Mutations in a nanobody directed at a Bacteroides STAS-like protein

The binder covers a patch of strands, flanking helices and loops on its target, a STAS-like domain-containing protein from Bacteroides. All structures and effects on binding are computed, not measured.

Target sequence: MYMIKLYDVMSGRDFPDAGRHLHDLMVDNANSDKIIINLDGVSLLPSMFLNVSIGRFIDRYGVEYLKRKISFINITKSQAERMKEYIDRYSN

Starting nanobody: EVQLVESGGGLVQTGDSLRLSCAASGSLVGLDFMAWFRQAPGKQRELVARVNGDGSTEYADFAKVRFTISRDTAKQTVYLQMSSLRPEDTAVYYCAVEIWQVLYWGQGTQVTVSS

The two are predicted to dock like this:
């Protein structure tokens, strides 16, 4: 498995740049059995970030692939509900 | 909140079999999968096997022949049957459960395979 500390992805970057960086990390490590996104220290997940990261990954690989490959840890209930709602917009 | 209780680890000899168990407490509504991962010293944690919410299973290449994952839905328990154990199987084995893309880990159980 491969761990991504989202706080480090966000640090020193605006949201579009952070989103591109997260997307690139996910693609570069897609041959791992699991990619784990650690949200510790992160409060905001704006659409401009999610669209360029999670949304772009779904566009490339599909939503079922994302659900199997990507997991979240240290995520609050409200963040998890927001992420679930975001991802569900791509589901059939 | 889901809590995971692992058991069944220990010290065994090459060629032995061992069965790991992991009981999940709490609601599994929205279950994506139940799984076993392992981490040998100095290595990344790696998937061993998983059973998806629909009952389908997936195995790492090293596990396909010698290991079997199964689930008792009524007990909310996932098992890993390990056969023909070898020293390279020595690792901490972690139970994992994913619900709505959120991953929960057990504390791990040590499996040590001696010559």
């Amino acid at each position: 498995m491969y761990m991504i500390k989202l706080y480090d992805v966000m640090s020193g970057r605006d949201f579009p740049d952070a989103g591109r960086h997260l997307h690139d990390l996910m693609v570069d490590n897609a041959n791992s059995d699991k990619i784990i996104i650690n949200l510790d220290g992160v409060s905001l997940l704006p659409s401009m970030f999610l669209n360029v990261s999670i949304g772009r990954f779904i566009d490339r690989y599909g939503v079922e692939y994302l659900k199997r490959k990507i997991s979240f840890i240290n995520i609050t209930k409200s963040q998890a509900e927001r992420m679930k709602e975001y991802i569900d917009r791509y589901s059939n | 909140e889901v809590q995971l209780v692992e058991s069944g680890g220990g010290l065994v000899q090459t060629g032995d079999s061992l069965r790991l168990s992991c009981a999940a407490s709490g609601s599994l509504v929205g279950l994506d999968f139940m799984a076993w991962f392992r981490q040998a010293p100095g290595k990344q944690r790696e998937l061993v096997a998983r059973v998806n919410g629909d009952g389908s299973t997936e195995y790492a290449d090293f596990a396909k022949v010698r290991f079997t994952i199964s689930r008792d839905t009524a007990k909310q328990t996932v098992y890993l049957q390990m056969s023909s154990l070898r020293p390279e199987d020595t690792a901490v084995y972690y139970c994992a459960v994913e619900i709505w893309q959120v991953l929960y880990w057990g504390q791990g159980t040590q499996v040590t395979v001696s010559s």

Numbering runs sequentially along each chain and follows no antibody scheme. Initially, binder residues 101 and 103 in CDR3 form backbone hydrogen bonds with Phe72 in a target strand. Each trial mutates the baseline, the best design up to that point.

In the first trial, mutating leucine 103 to tyrosine appears to impair predicted binding. Leucine lies against target Ile36, Ser71 and Ile73, whereas the tyrosine variant cannot be placed reliably on the target. A large ring with a hydroxyl may fit poorly on this mostly aliphatic surface.

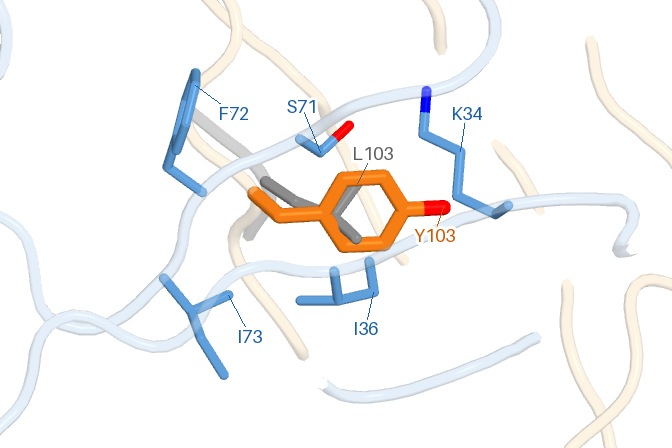
Leucine 103 to tyrosine near target Ile36, Ser71 and Ile73, with the old side chain gray, the new one orange and target residues blue. Dashes in these pictures mark polar contacts in a single prediction; the text counts only contacts that most of the models share.

Prediction also places leucine 103 to threonine below the baseline. The binding geometry is again uncertain. Threonine is shorter and more polar, and probably cannot cover the two target isoleucines as leucine does.

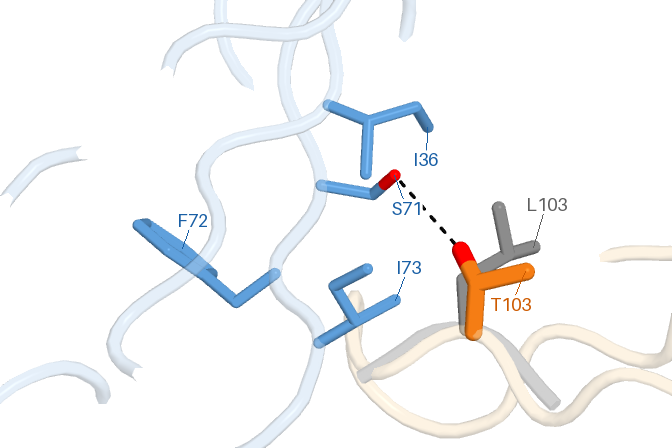
Leucine 103 to threonine near target Ile36, Ser71, Phe72 and Ile73.

After mutation of glutamine 101 to glutamate, the target is expected to be bound worse than by the baseline. Glutamine contacts target Lys67 and Phe72 and hydrogen bonds to the backbone of Ile70. Glutamate gives no dependable model, perhaps because it brings a charge against nonpolar residues and cannot donate that bond.

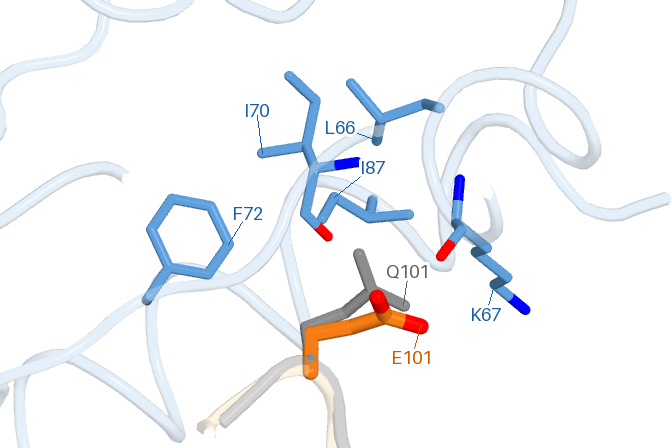
Glutamine 101 to glutamate near target Lys67, Ile70 and Phe72.

With glutamine 101 changed to serine, the binder is predicted to underperform the baseline. Its position on the target is unresolved. Serine is probably too small to replace glutamine's contacts with target Lys67 and Phe72.

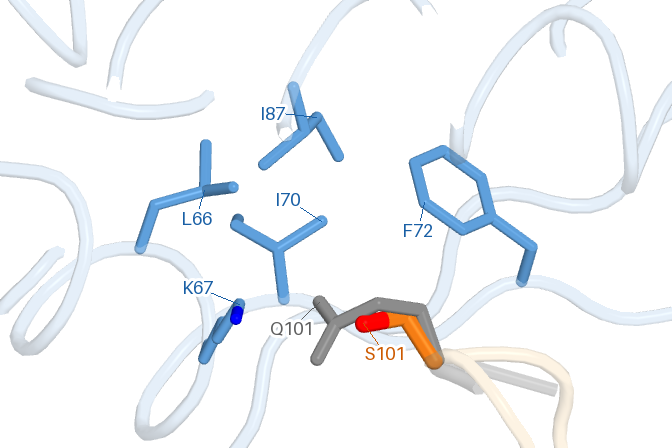
Glutamine 101 to serine near target Lys67, Ile70 and Phe72.

The next trial combines tryptophan 100 to aspartate, glutamine 101 to leucine and valine 102 to alanine, which together appear to improve predicted binding. Asp100 takes over the contact with target Lys84. Leu101 gives up the hydrogen bond to target Ile70 but retains the contacts with Lys67 and Phe72, including the backbone pairing. Ala102 only grazes target Phe72 and Ile75, where valine rested on Ile75. The trial cannot apportion the gain, and all three mutations enter the baseline.

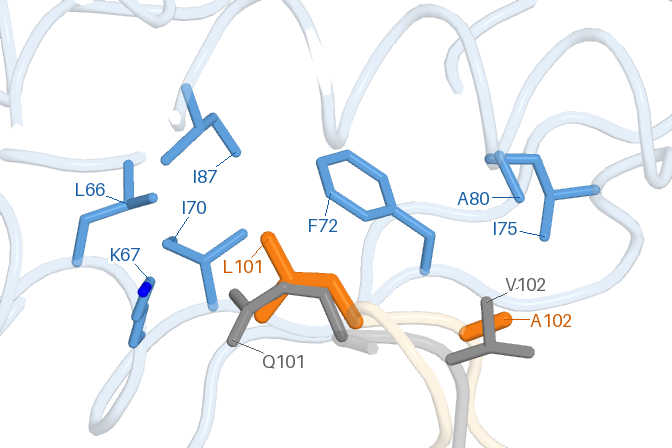
Glutamine 101 to leucine and valine 102 to alanine near target Lys67, Phe72 and Ile75.

Leucine 101 to proline is computed to rank below the baseline. Proline keeps a backbone bond to target Phe72 and touches Met83, and binder Asp100 gains a salt bridge with target Lys84. The contact with target Lys67 is lost, however, suggesting that the compact ring fills the site less well.

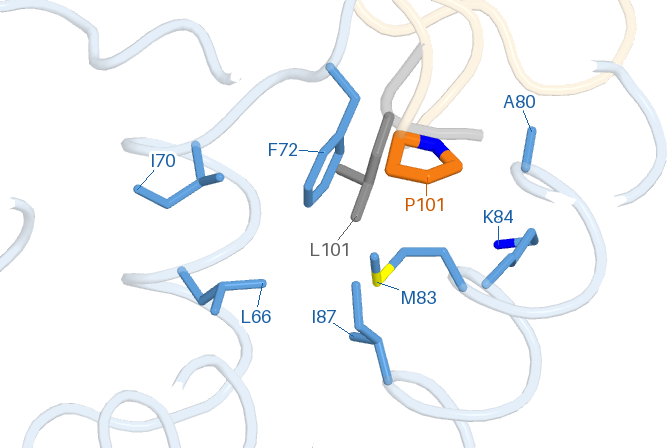
Leucine 101 to proline near target Phe72, Met83 and Lys84.

Following glutamate 98 to phenylalanine in CDR3, predicted binding is far worse than that of the baseline. Glutamate forms a salt bridge with target Lys34 and a hydrogen bond with Ser71. Phenylalanine can make neither, and the complex is no longer modelled with confidence, consistent with a need for a polar side chain here.

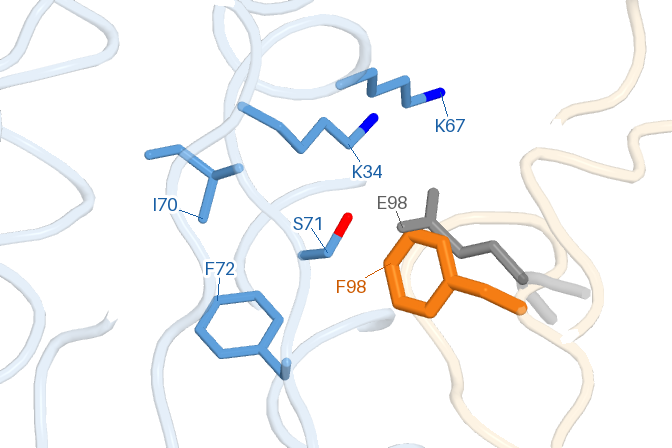
Glutamate 98 to phenylalanine near target Lys34 and Ser71.

A binder carrying phenylalanine 33 to aspartate in CDR1 is expected to underperform the baseline. The ring lies against target Lys34, while aspartate makes no consistent contact. Packing along the lysine seems more useful here than a short side chain of opposite charge.

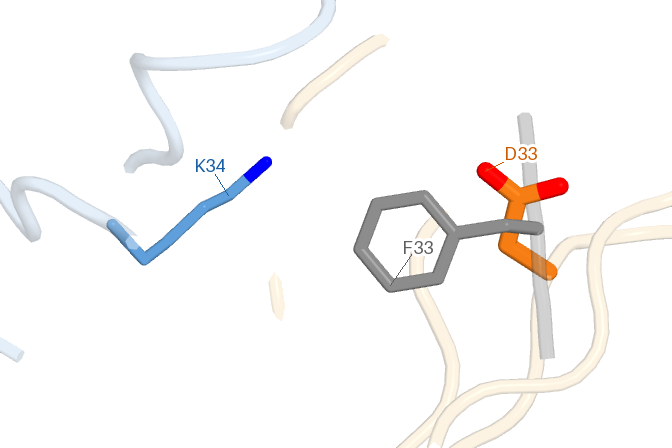
Phenylalanine 33 to aspartate beside target Lys34.

Mutating arginine 50 to glycine in CDR2 appears to weaken predicted binding. Arginine sits near the similarly charged target Lys34, yet removing it leaves no well-defined complex. That contact does not explain the result, although glycine may deprive neighboring binder residues of support.

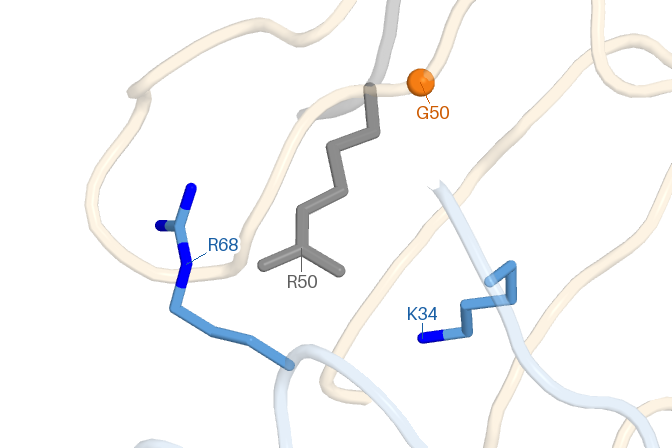
Arginine 50 to glycine near target Lys34 and Arg68.

The calculation puts leucine 103 to valine below the baseline. Leucine now contacts target Ser71 and Ile73 and still pairs with the Phe72 backbone, whereas the valine variant has no trustworthy placement. Alongside tyrosine and threonine, this suggests that leucine's length and shape matter as well as its hydrophobicity.

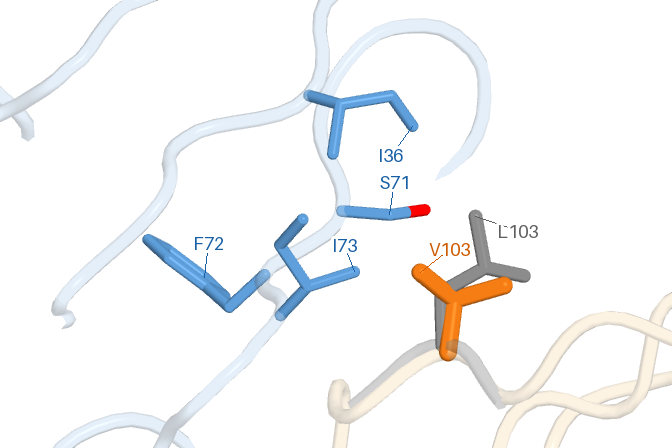
Leucine 103 to valine near target Ser71, Phe72 and Ile73.

After glutamate 98 to glutamine, the target is predicted to be bound better than by the baseline. The salt bridge with target Lys34 becomes a hydrogen bond, the bond to Ser71 remains, and new ones reach the backbone of Lys67 and Ile70. The likely advantage is that an amide can donate to backbone carbonyls, which a carboxylate cannot. Elsewhere, binder Asp32 gains a salt bridge with target Lys67 and Leu101 reaches target Leu66, while Trp105 leaves target Met1. Gln98 is carried forward.

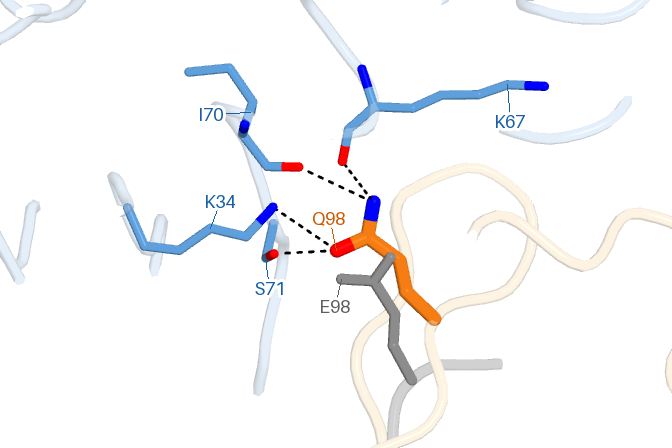
Glutamate 98 to glutamine near target Lys34, Lys67, Ile70 and Ser71.

With leucine 101 reverted to glutamine, the binder falls far short of the baseline in the prediction. Leucine occupies a largely hydrophobic site formed by target Leu66, Lys67, Phe72, Met83 and Ile87. Glutamine hydrogen bonds to the backbone of Leu66 and Ile70 but no longer packs against Leu66 or Met83. Binder Gln98 also loses its bond to target Ile70, and Asp32 its salt bridge. In this background, nonpolar filling seems worth more than hydrogen bonds from position 101.

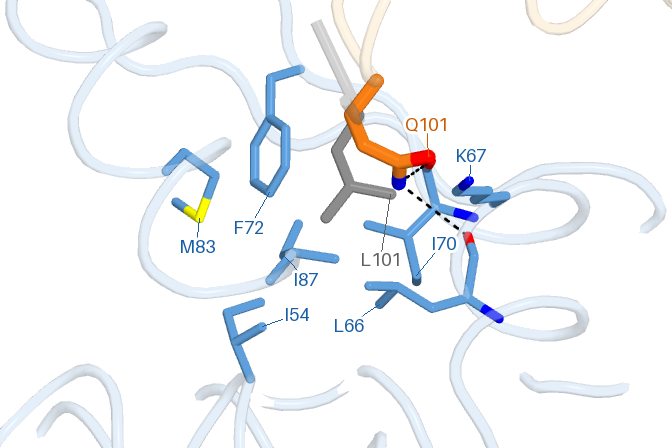
Leucine 101 to glutamine near target Leu66, Ile70, Phe72, Met83 and Ile87.

Changing aspartate 100 to tyrosine appears to strengthen predicted binding. Aspartate forms a salt bridge with target Lys84 but lies close to the negatively charged Asp88. Tyrosine spreads across target Lys84, Ile87 and Asp88 and hydrogen bonds to Asp88. Broader contact and relief of repulsion plausibly outweigh the lost salt bridge, and Tyr100 joins the baseline.

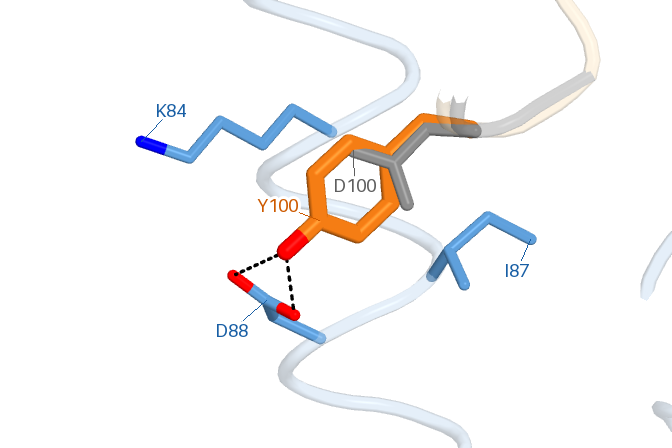
Aspartate 100 to tyrosine near target Lys84, Ile87 and Asp88.

Aspartate 32 to glutamate in CDR1, asparagine 52 to arginine in CDR2 and leucine 101 to isoleucine are together computed to rank far below the baseline. Glu32 loses the salt bridge with target Lys67, and Arg52 makes no lasting contact where asparagine brushed target Arg68. Ile101 retains target Phe72 and Met83 but misses Leu66, Lys67 and Ile87. Binder Gln98 also loses its bonds to target Lys34, Lys67 and Ile70. No single mutation can be assigned the decline.

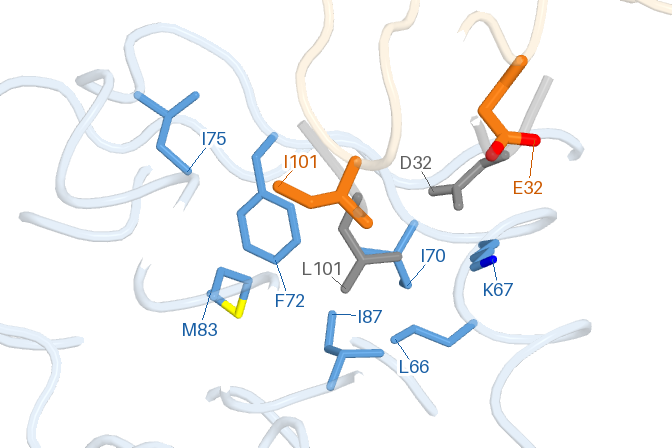
Leucine 101 to isoleucine and aspartate 32 to glutamate near target Leu66, Lys67, Phe72, Met83 and Ile87.

Following glutamate 58 to tyrosine in CDR2, the target is expected to be bound better than by the baseline. A salt bridge with target Arg68 is exchanged for ring contact and a hydrogen bond with target Asp33. Binder Arg50 is no longer close to target Lys34 and Gln44 reaches target Met1, although Gln98 loses its bond to Lys34. The gain may reflect both the new contacts and reduced repulsion. Tyr58 is retained.

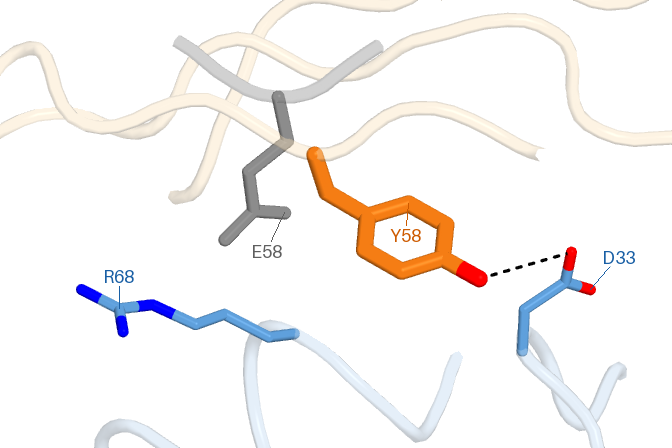
Glutamate 58 to tyrosine near target Asp33 and Arg68.

With aspartate 32 changed to asparagine, the binder is predicted to underperform the baseline by a wide margin. Both residues touch target Lys67, and in this baseline aspartate forms no salt bridge, so the contacts do not account for the drop. Longer-range attraction to the lysine may contribute.

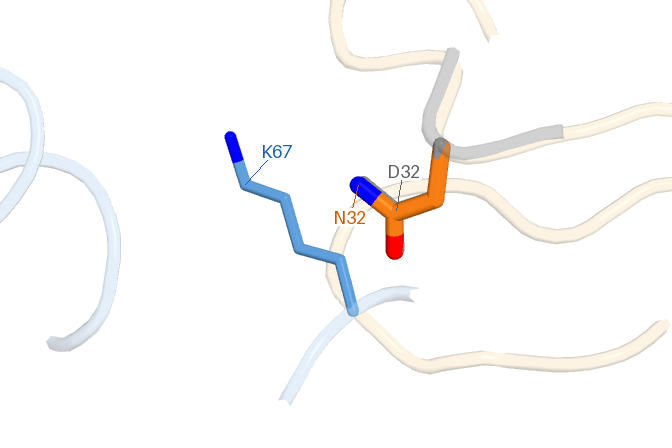
Aspartate 32 to asparagine beside target Lys67.

Mutating leucine 101 to lysine appears to impair predicted binding severely. The variant yields no reliable complex. A positive charge is probably ill suited to the site leucine fills, among target Leu66, Phe72, Met83 and Ile87 and next to Lys67.

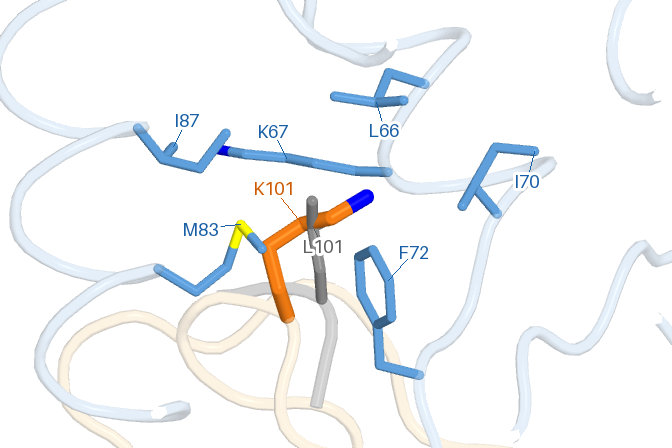
Leucine 101 to lysine, overlaid on the earlier design's pose, near target Leu66, Lys67, Phe72, Met83 and Ile87.

Prediction places alanine 102 to valine below the baseline. Both side chains contact target Ile75, and the differences lie elsewhere. Binder Phe37 and Gln44 leave target Met1, and Tyr58 stops packing against target Asp33. In exchange, binder Arg45, Leu47 and Gln98 gain contacts with target Met1, Asp33 and Lys34, respectively. The added bulk may shift the binder, but the contacts offer no clear cause.

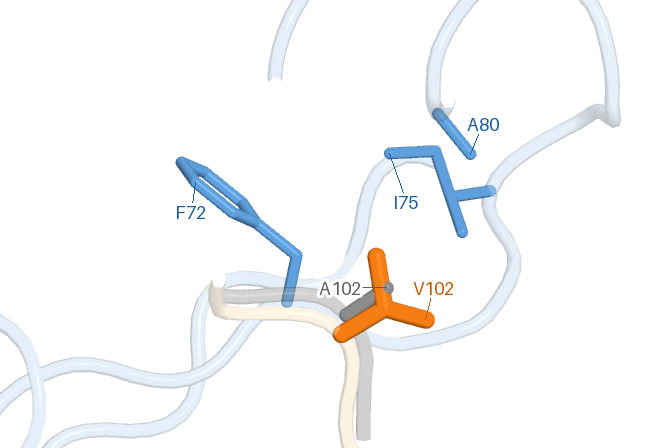
Alanine 102 to valine near target Phe72, Ile75 and Ala80.

The best design overall carries glutamate 58 to tyrosine, glutamate 98 to glutamine, tryptophan 100 to tyrosine, glutamine 101 to leucine and valine 102 to alanine. Its interface is modelled with confidence, and its predicted binding is far better than that of the starting nanobody.

Final nanobody: EVQLVESGGGLVQTGDSLRLSCAASGSLVGLDFMAWFRQAPGKQRELVARVNGDGSTYYADFAKVRFTISRDTAKQTVYLQMSSLRPEDTAVYYCAVQIYLALYWGQGTQVTVSS

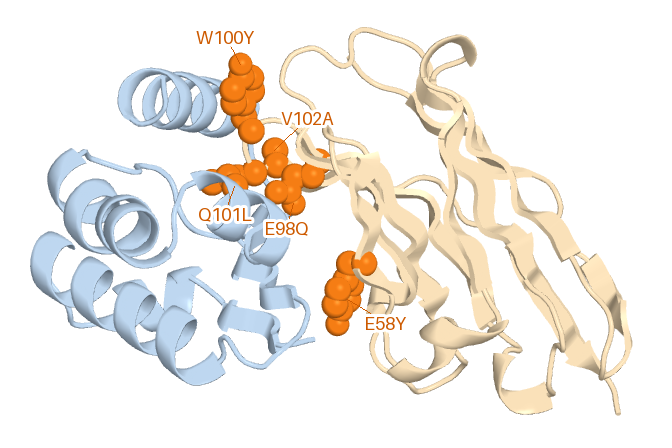
The final complex, with the target pale blue, the binder pale orange and side chains that differ from the start shown as orange spheres.

For this target, the predictions favor a CDR3 that pairs with the backbone of target Phe72 through leucines at 101 and 103. The first fills the hydrophobic site around target Leu66, Met83 and Ile87, and the second covers Ser71 and Ile73. Around them, the preferred residues are a hydrogen-bonding amide at 98, tyrosine at 100 against target Lys84 and Asp88, and a small alanine at 102 beside target Ile75. Outside CDR3, the predictions favor aspartate at 32 near target Lys67, an aromatic ring at 33 against target Lys34, arginine at 50 by target Arg68, and tyrosine at 58 against target Asp33. They disfavor polar, charged or proline residues at 101, shorter or aromatic residues at 103, phenylalanine at 98, extra bulk at 102, and removal of the charge at 32 or the side chain at 50. A salt bridge is not in itself a reason to keep a residue: at 58, 98 and 100, neutral side chains that form hydrogen bonds are predicted to serve better.